Researcher: The surface this minibinder covers is a helix and a neighbouring strand of an IraD/Gp25-like domain-containing protein from Eubacteriales.

The target sequence is: MERYEVSISDVCGEQAEELKRNLTTLFGTRAGAQPADREFGISWECLDEMPEAAESLFFLEAAKKVERYEPRVRIHDIVFEQKEGMLVPHIYFKGKEEP

The starting binder is: SPPAHVDFSIDQLENILRVLQRNIDRASRKLKAGLVDPKIGRKVIRFLQREFAVMKRAYDRKVAAANQ

Backbone model:
């Protein structure tokens, strides 16, 4: 089952498809599954917690992993949808703003 | 706790703090309303409050540095 949907906002131009591919791979890979880099991906172990803890842990992990593995964007928000007793994350990104 | 440190921007720390506070508030309301096991609810709130404090310290340091 898909554990997330990726929605990218405010990312300019021709890189949007590359960024979406990279983020889809990052969020679709279980942490530990990449022999060359065992931190790549998401652990998904937070889903066994009380919803408030699960959502917060997921956001924190996602923010850390995006900053490390796709720093051209940042997570703006994650909206969790409840479908038949499951949490389904919808992830909203923004491009980095330079001062 | 992760072995690598991530140096979040001020904007990302604001997002993190907002999400943590939102979920602390949600969990607190459930606890007060008797909708969760009190031991579980208190454990979750304390955990989220600790994470909030860590991120708040990082945020305050970055804001202070930016205002120099």
């Amino acid at each position: 089952m898909e554990r997330y949907e990726v929605s990218i906002s405010d990312v300019c131009g021709e890189q949007a498809e590359e960024l979406k591919r990279n983020l889809t791979t990052l969020f679709g890979t279980r942490a530990g599954a990449q022999p060359a880099d065992r931190e790549f991906g998401i652990s998904w172990e937070c889903l066994d917690e009380m919803p408030e803890a699960a959502e917060s842990l997921f956001f924190l992990e996602a923010a850390k992993k995006v900053e490390r593995y796709e720093p051209r964007v940042r997570i703006h928000d994650i909206v969790f949808e409840q479908k038949e007793g499951m949490l389904v994350p919808h992830i909203y990104f923004k491009g980095k703003e330079e001062p | 706790s992760p072995p690598a440190h991530v140096d979040f921007s001020i904007d990302q720390l604001e997002n993190i703090l907002r999400v943590l506070q939102r979920n602390i508030d949600r969990a607190s309301r459930k606890l007060k309303a008797g909708l969760v096991d009190p031991k579980i609810g208190r454990k979750v709130i304390r955990f989220l409050q600790r994470e909030f404090a860590v991120m708040k310290r990082a945020y305050d340091r970055k804001v202070a540095a930016a205002n120099q």

What does that surface offer?

Modeller: The target's helix presents hydrophobic Leu57, Phe59, Leu60 and Ala63, with Glu52 at one end and Lys64 and Glu67 at the other. Its strand runs from Arg74 through Asp77 to Ile78. Every structure and binding outcome here is computed, not measured.

Researcher: Each step alters the parent sequence, meaning the best binder so far. Estimate whether Asp7 to Ser, Arg18 to Lys and Lys30 to Leu together improve, impair or maintain binding.

Modeller: They likely impair it severely, and the variant has no reliable placement. In the parent, binder Arg18 and Lys30 form salt bridges with target Asp77 and Glu52, while Asp7 is marginal. Leucine cannot keep such a bridge, though the blame may be shared.

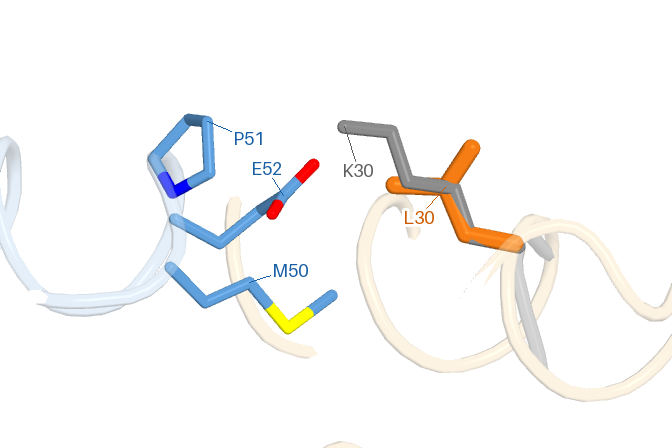
Lys30 to Leu, laid onto the parent's pose near target Met50 and Glu52, with the old side chain gray, the new one orange and target residues blue. Only one of the repeated predictions is pictured each time, with dashes for its possible hydrogen bonds; some don't hold up in repeat predictions, and the text doesn't count them.

Researcher: Imagine the parent with only Gln12 to Glu. How would its affinity compare?

Modeller: Predicted affinity is roughly unchanged, so Gln12 stays. The glutamine rests against target Arg74. Glutamate brings a negative charge near target Glu67, apparently at little net cost.

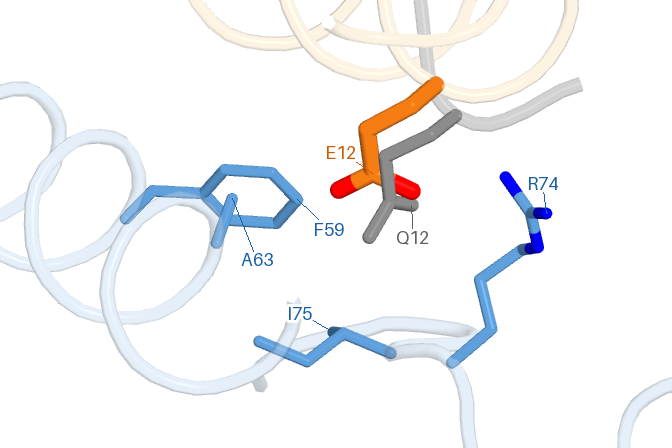
Gln12 to Glu beside target Ala63, Arg74 and Ile75.

Researcher: Determine whether binding rises after Arg18 to Met.

Modeller: No, it is predicted to fall. From the binder's first helix, Arg18 pairs with target Asp77 and hydrogen-bonds to the backbone of target His76. Neutral methionine does neither, which probably explains the loss.

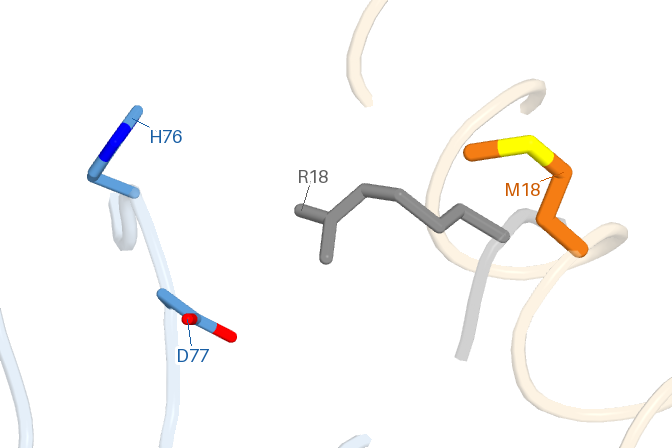
Arg18 to Met beside target His76 and Asp77.

Researcher: What is your estimate for Phe8 to Ala?

Modeller: It likely impairs binding severely, leaving no dependable pose. Phe8, in the binder's opening loop, lies against target Ala63 and Lys64. Its ring seems to be an anchor that a methyl group cannot replace.

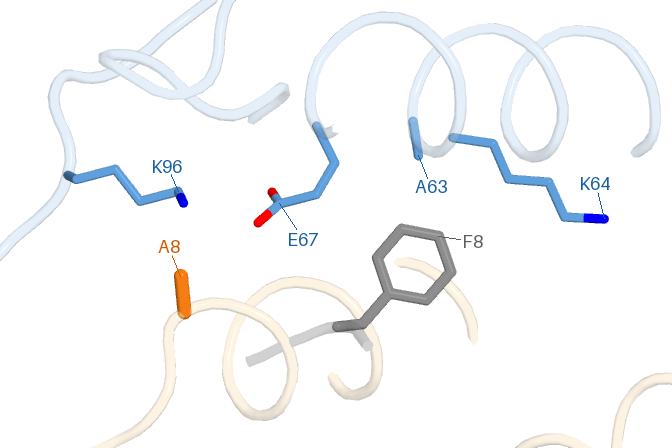
Phe8 to Ala, laid onto the parent's pose near target Ala63, Lys64 and Glu67.

Researcher: Imagine Phe8 to Leu, Ile16 to Glu and Ala27 to Leu together. How would affinity compare?

Modeller: It is predicted to be far lower, with the pose uncertain. In the parent, binder Ile16 covers target Phe59 and Leu60, and binder Ala27 meets target Glu52. Burying a carboxylate on that hydrophobic patch is plausibly costly, but the binder also loses its Phe8 ring.

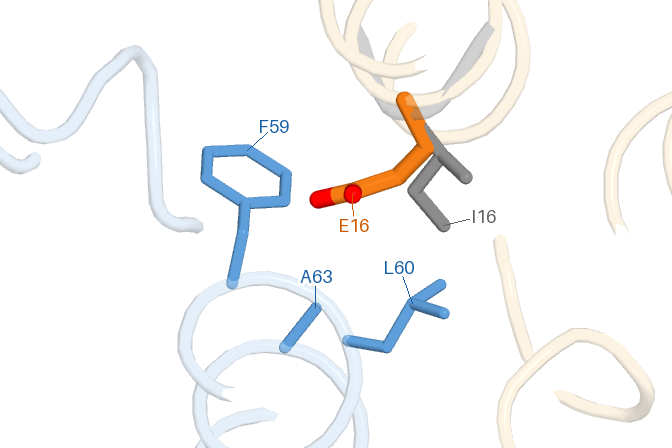
Ile16 to Glu, laid onto the parent's pose near target Phe59, Leu60 and Ala63.

Researcher: Does binding rise after Phe47 to Tyr?

Modeller: No, predicted binding stays flat, and Phe47 remains. Either ring reaches target Leu57 from the binder's second helix, so the hydroxyl appears to add little.

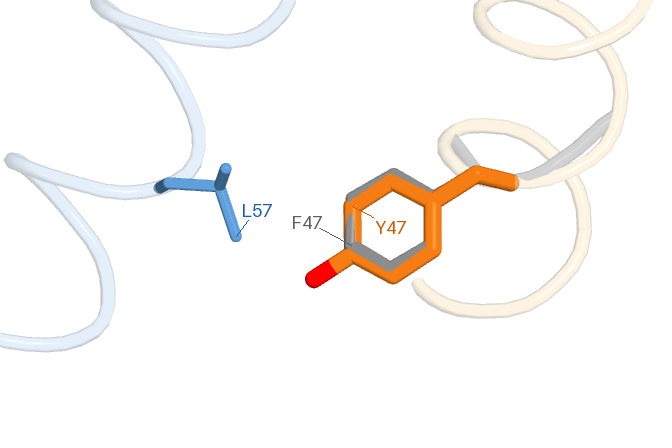
Phe47 to Tyr beside target Leu57.

Researcher: Estimate the effect of Val19 to Ala, Arg22 to His and Asn23 to Glu.

Modeller: They likely impair binding greatly, and no trustworthy pose emerges. The original residues respectively touch target Phe59, pair with target Asp77 and hydrogen-bond to target Ser56. Disrupting any of these could matter, as could adding an acid near target Glu52.

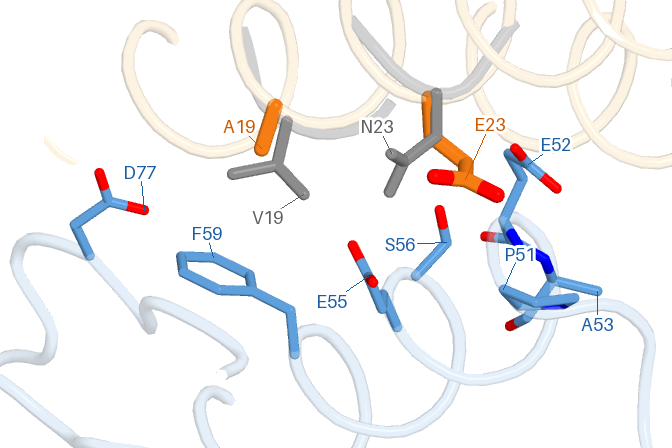
Asn23 to Glu and Val19 to Ala, laid onto the parent's pose near target Glu52, Ser56 and Phe59.

Researcher: Imagine only Pro3 to Tyr. How would affinity compare?

Modeller: Predicted affinity is higher, and this becomes the parent sequence. The proline has no lasting contact, whereas tyrosine lies against target Phe40, Leu60, Glu61 and Lys64, hydrogen-bonding to that glutamate. The larger side chain probably helps by extending the loop's footprint.

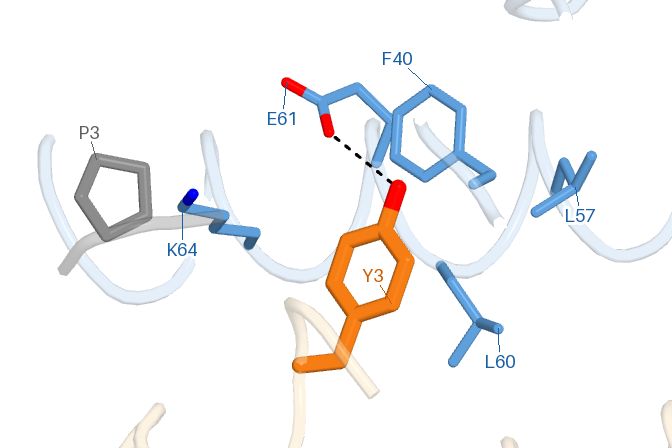
Pro3 to Tyr near target Phe40, Leu60, Glu61 and Lys64, with the old binder laid onto the new pose.

Researcher: Determine whether binding rises after Tyr3 to Leu, Val6 to Tyr and Ile16 to Leu.

Modeller: No, it is predicted to fall sharply. Binder Leu3 keeps target Leu60 and Lys64 but misses Phe40 and Glu61, and binder Arg18 loses its salt bridge. The other substituted positions keep their partners, although that does not rule them out as causes.

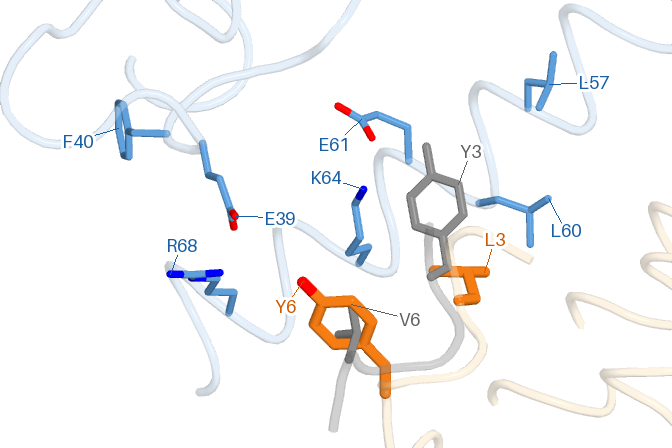
Tyr3 to Leu and Val6 to Tyr near target Phe40, Leu60, Glu61 and Lys64.

Researcher: Would Phe8 to Ala, Asp11 to Arg and Ala27 to Ile improve, impair or maintain binding?

Modeller: They likely impair it heavily. Binder Ala8 no longer reaches target Ala63 or Lys64, and binder Arg11 replaces a salt bridge to target Arg74 with a like charge. Binder Ile27 adds contact with target Met50. Given its earlier effect alone, losing the ring may be enough.

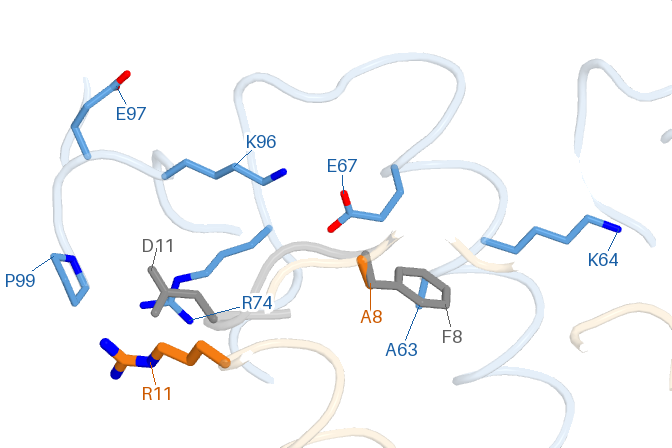
Phe8 to Ala and Asp11 to Arg near target Ala63, Lys64, Glu67 and Arg74.

Researcher: Picture the parent with Asp11 to Gly, Gln12 to Met and Phe47 to Met. How does affinity compare?

Modeller: Modelled affinity is higher, and all three substitutions join Tyr3 in the parent sequence. Binder Gly11 gives up the bridge to target Arg74. Binder Met12 loses a hydrogen bond to the target's Ile75 backbone but extends to its Val66 and Glu67. Binder Met47 adds target Ala53, and binder Ser9 gains a hydrogen bond to target Glu67. Broader packing may outweigh the polar losses, but no single substitution can take the credit.

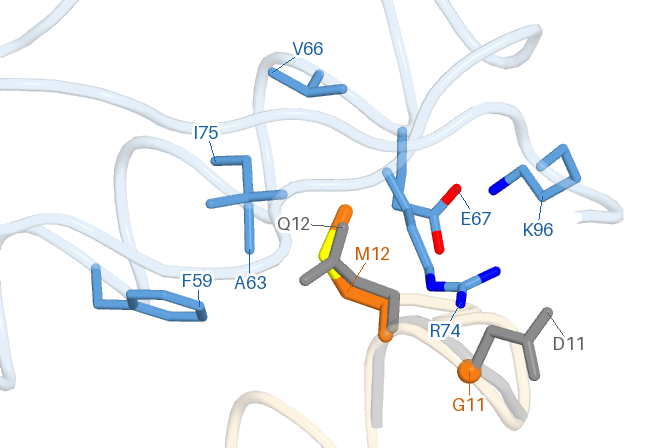
Gln12 to Met and Asp11 to Gly near target Val66, Glu67, Arg74 and Ile75.

Researcher: Does binding rise after Arg18 to Leu, Ile40 to Met and Met55 to Phe?

Modeller: No, predicted binding falls. Binder Leu18 drops the links to target His76 and Asp77, as methionine did, making it the likeliest cause. Binder positions 40 and 55 keep similar contacts, though its Ser9 also lets go of target Glu67.

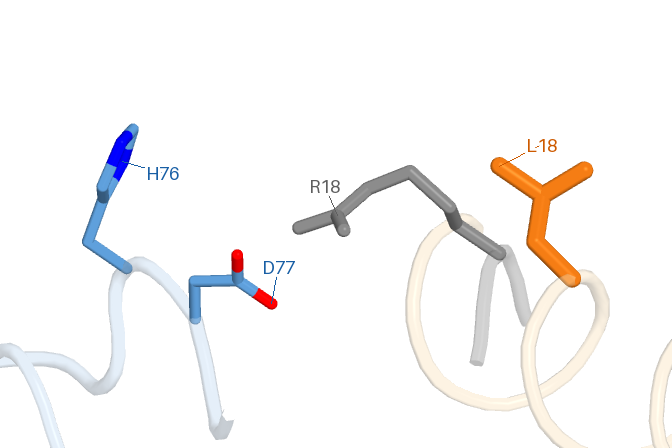
Arg18 to Leu beside target His76 and Asp77.

Researcher: Estimate the effect of Met12 to Arg, Arg22 to Lys and Met55 to Arg.

Modeller: They likely impair binding severely, and the pose shifts. Binder Arg12 leaves methionine's niche for target Pro71, binder Lys22 only grazes target Asp77, and binder Arg55 trades target Leu60 for a salt bridge with target Glu67. The arginines may fit poorly where the methionines sit.

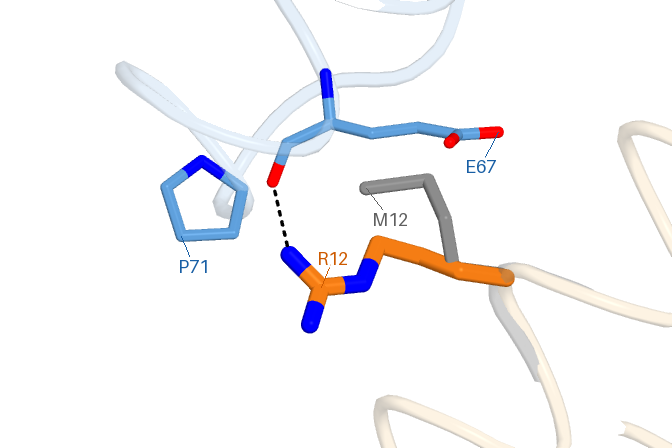
Met12 to Arg near target Glu67 and Pro71, with the old binder laid onto the new pose.

Researcher: Imagine only Gly11 to Glu. Where would affinity stand?

Modeller: Below the parent's, by prediction. Glycine just brushes target Arg74, and glutamate finds no stable partner. Binder Ser9 and Met12 lose interactions with target Glu67, so glycine may permit a backbone shape that suits its neighbours.

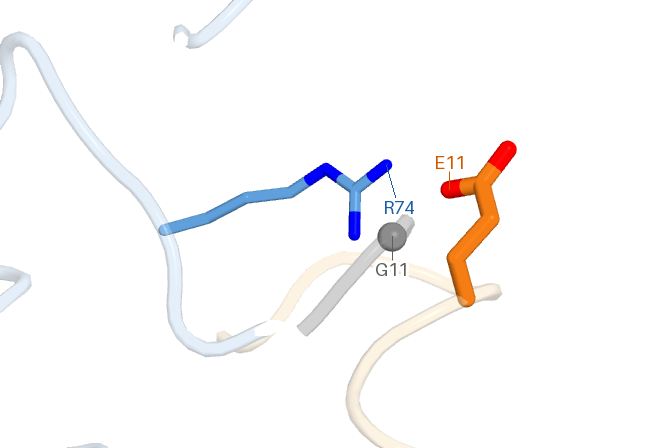
Gly11 to Glu beside target Arg74.

Researcher: Determine whether binding rises after Tyr3 to Phe, Asn15 to Asp and Ser28 to Ala.

Modeller: No, computed binding stays flat, and the parent stands. Binder Phe3 keeps tyrosine's contacts, suggesting the ring matters more than the hydroxyl. Binder Asp15 exchanges a hydrogen bond to the target's Ile75 backbone for one to its His76 and a salt bridge with its Arg74. Binder position 28 stays off the interface.

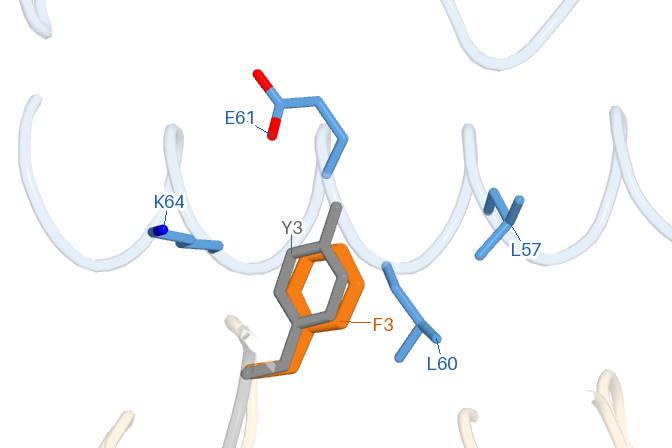
Tyr3 to Phe beside target Leu60, Glu61 and Lys64.

Researcher: Would Pro2 to Glu improve, impair or maintain binding?

Modeller: It likely maintains it, and is not carried forward. The proline hardly reaches target Lys64. Glutamate pairs with that lysine but also approaches target Glu61, so attraction and repulsion may cancel.

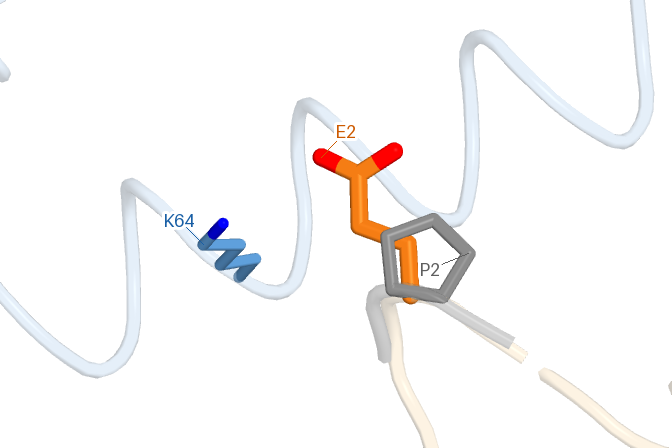
Pro2 to Glu beside target Lys64.

Researcher: Suppose the only difference is Gly41 to Ala. How would affinity compare?

Modeller: Expected affinity is comparable, so Gly41 stays. At this spot in the binder's second helix, either residue merely skims target Met50.

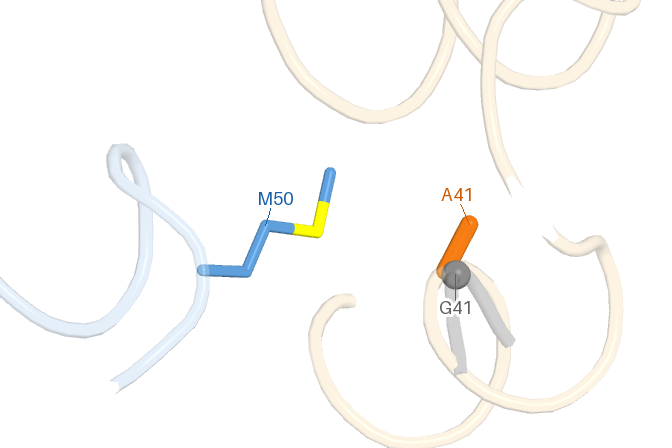
Gly41 to Ala beside target Met50.

Researcher: Does binding rise after Leu48 to Ser?

Modeller: No, it is predicted to stay level, and the parent is kept. Serine loses leucine's contact with target Glu52. Among other small shifts, binder Val44 picks up that residue and binder Leu20 meets target Ser56, perhaps compensating.

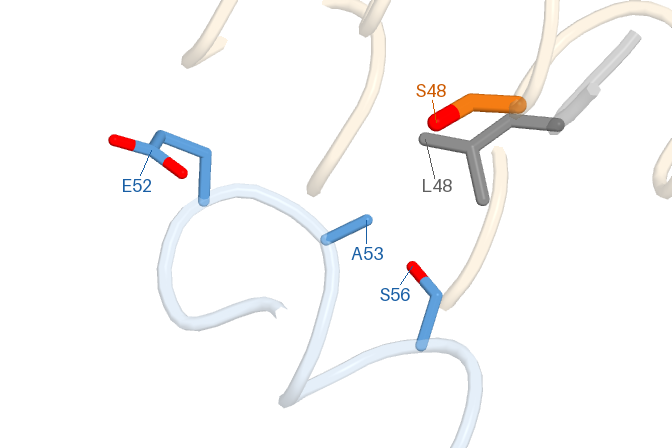
Leu48 to Ser near target Glu52, Ala53 and Ser56.

Researcher: Which design ranks highest overall?

Modeller: The one carrying Pro3 to Tyr, Asp11 to Gly, Gln12 to Met and Phe47 to Met. Its predicted binding is far better than the starting binder's, and its interface is modelled with confidence.

Its sequence is: SPYAHVDFSIGMLENILRVLQRNIDRASRKLKAGLVDPKIGRKVIRMLQREFAVMKRAYDRKVAAANQ

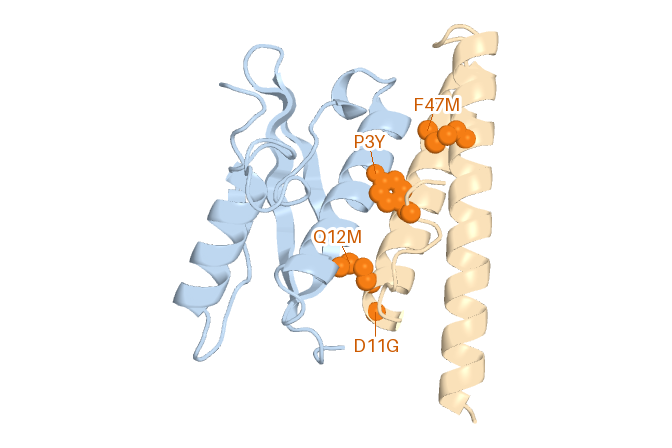
The final complex, with the target pale blue, the binder pale orange and side chains that differ from the start as orange spheres.

Researcher: What does this target want from a binder?

Modeller: The predictions favor aromatic rings at binder positions 3 and 8, against the target helix around Lys64, and arginine at binder position 18, reaching target His76 and Asp77. They also prefer glycine to glutamate at binder position 11.

With less certainty, since these positions changed in groups, they favor hydrophobic Met12, Ile16 and Val19 on the binder, over the target's Phe59 and Ala63 region. The same caution applies to binder Arg22, Asn23 and Lys30 as polar partners for target Asp77, Ser56 and Glu52. Binder positions 2, 41, 47 and 48 tolerate the substitutions tried.

The predictions argue against stripping the binder's Phe8 ring or making its Arg18 nonpolar and, more tentatively, against an acid at its position 16 or arginine at 11 or 12.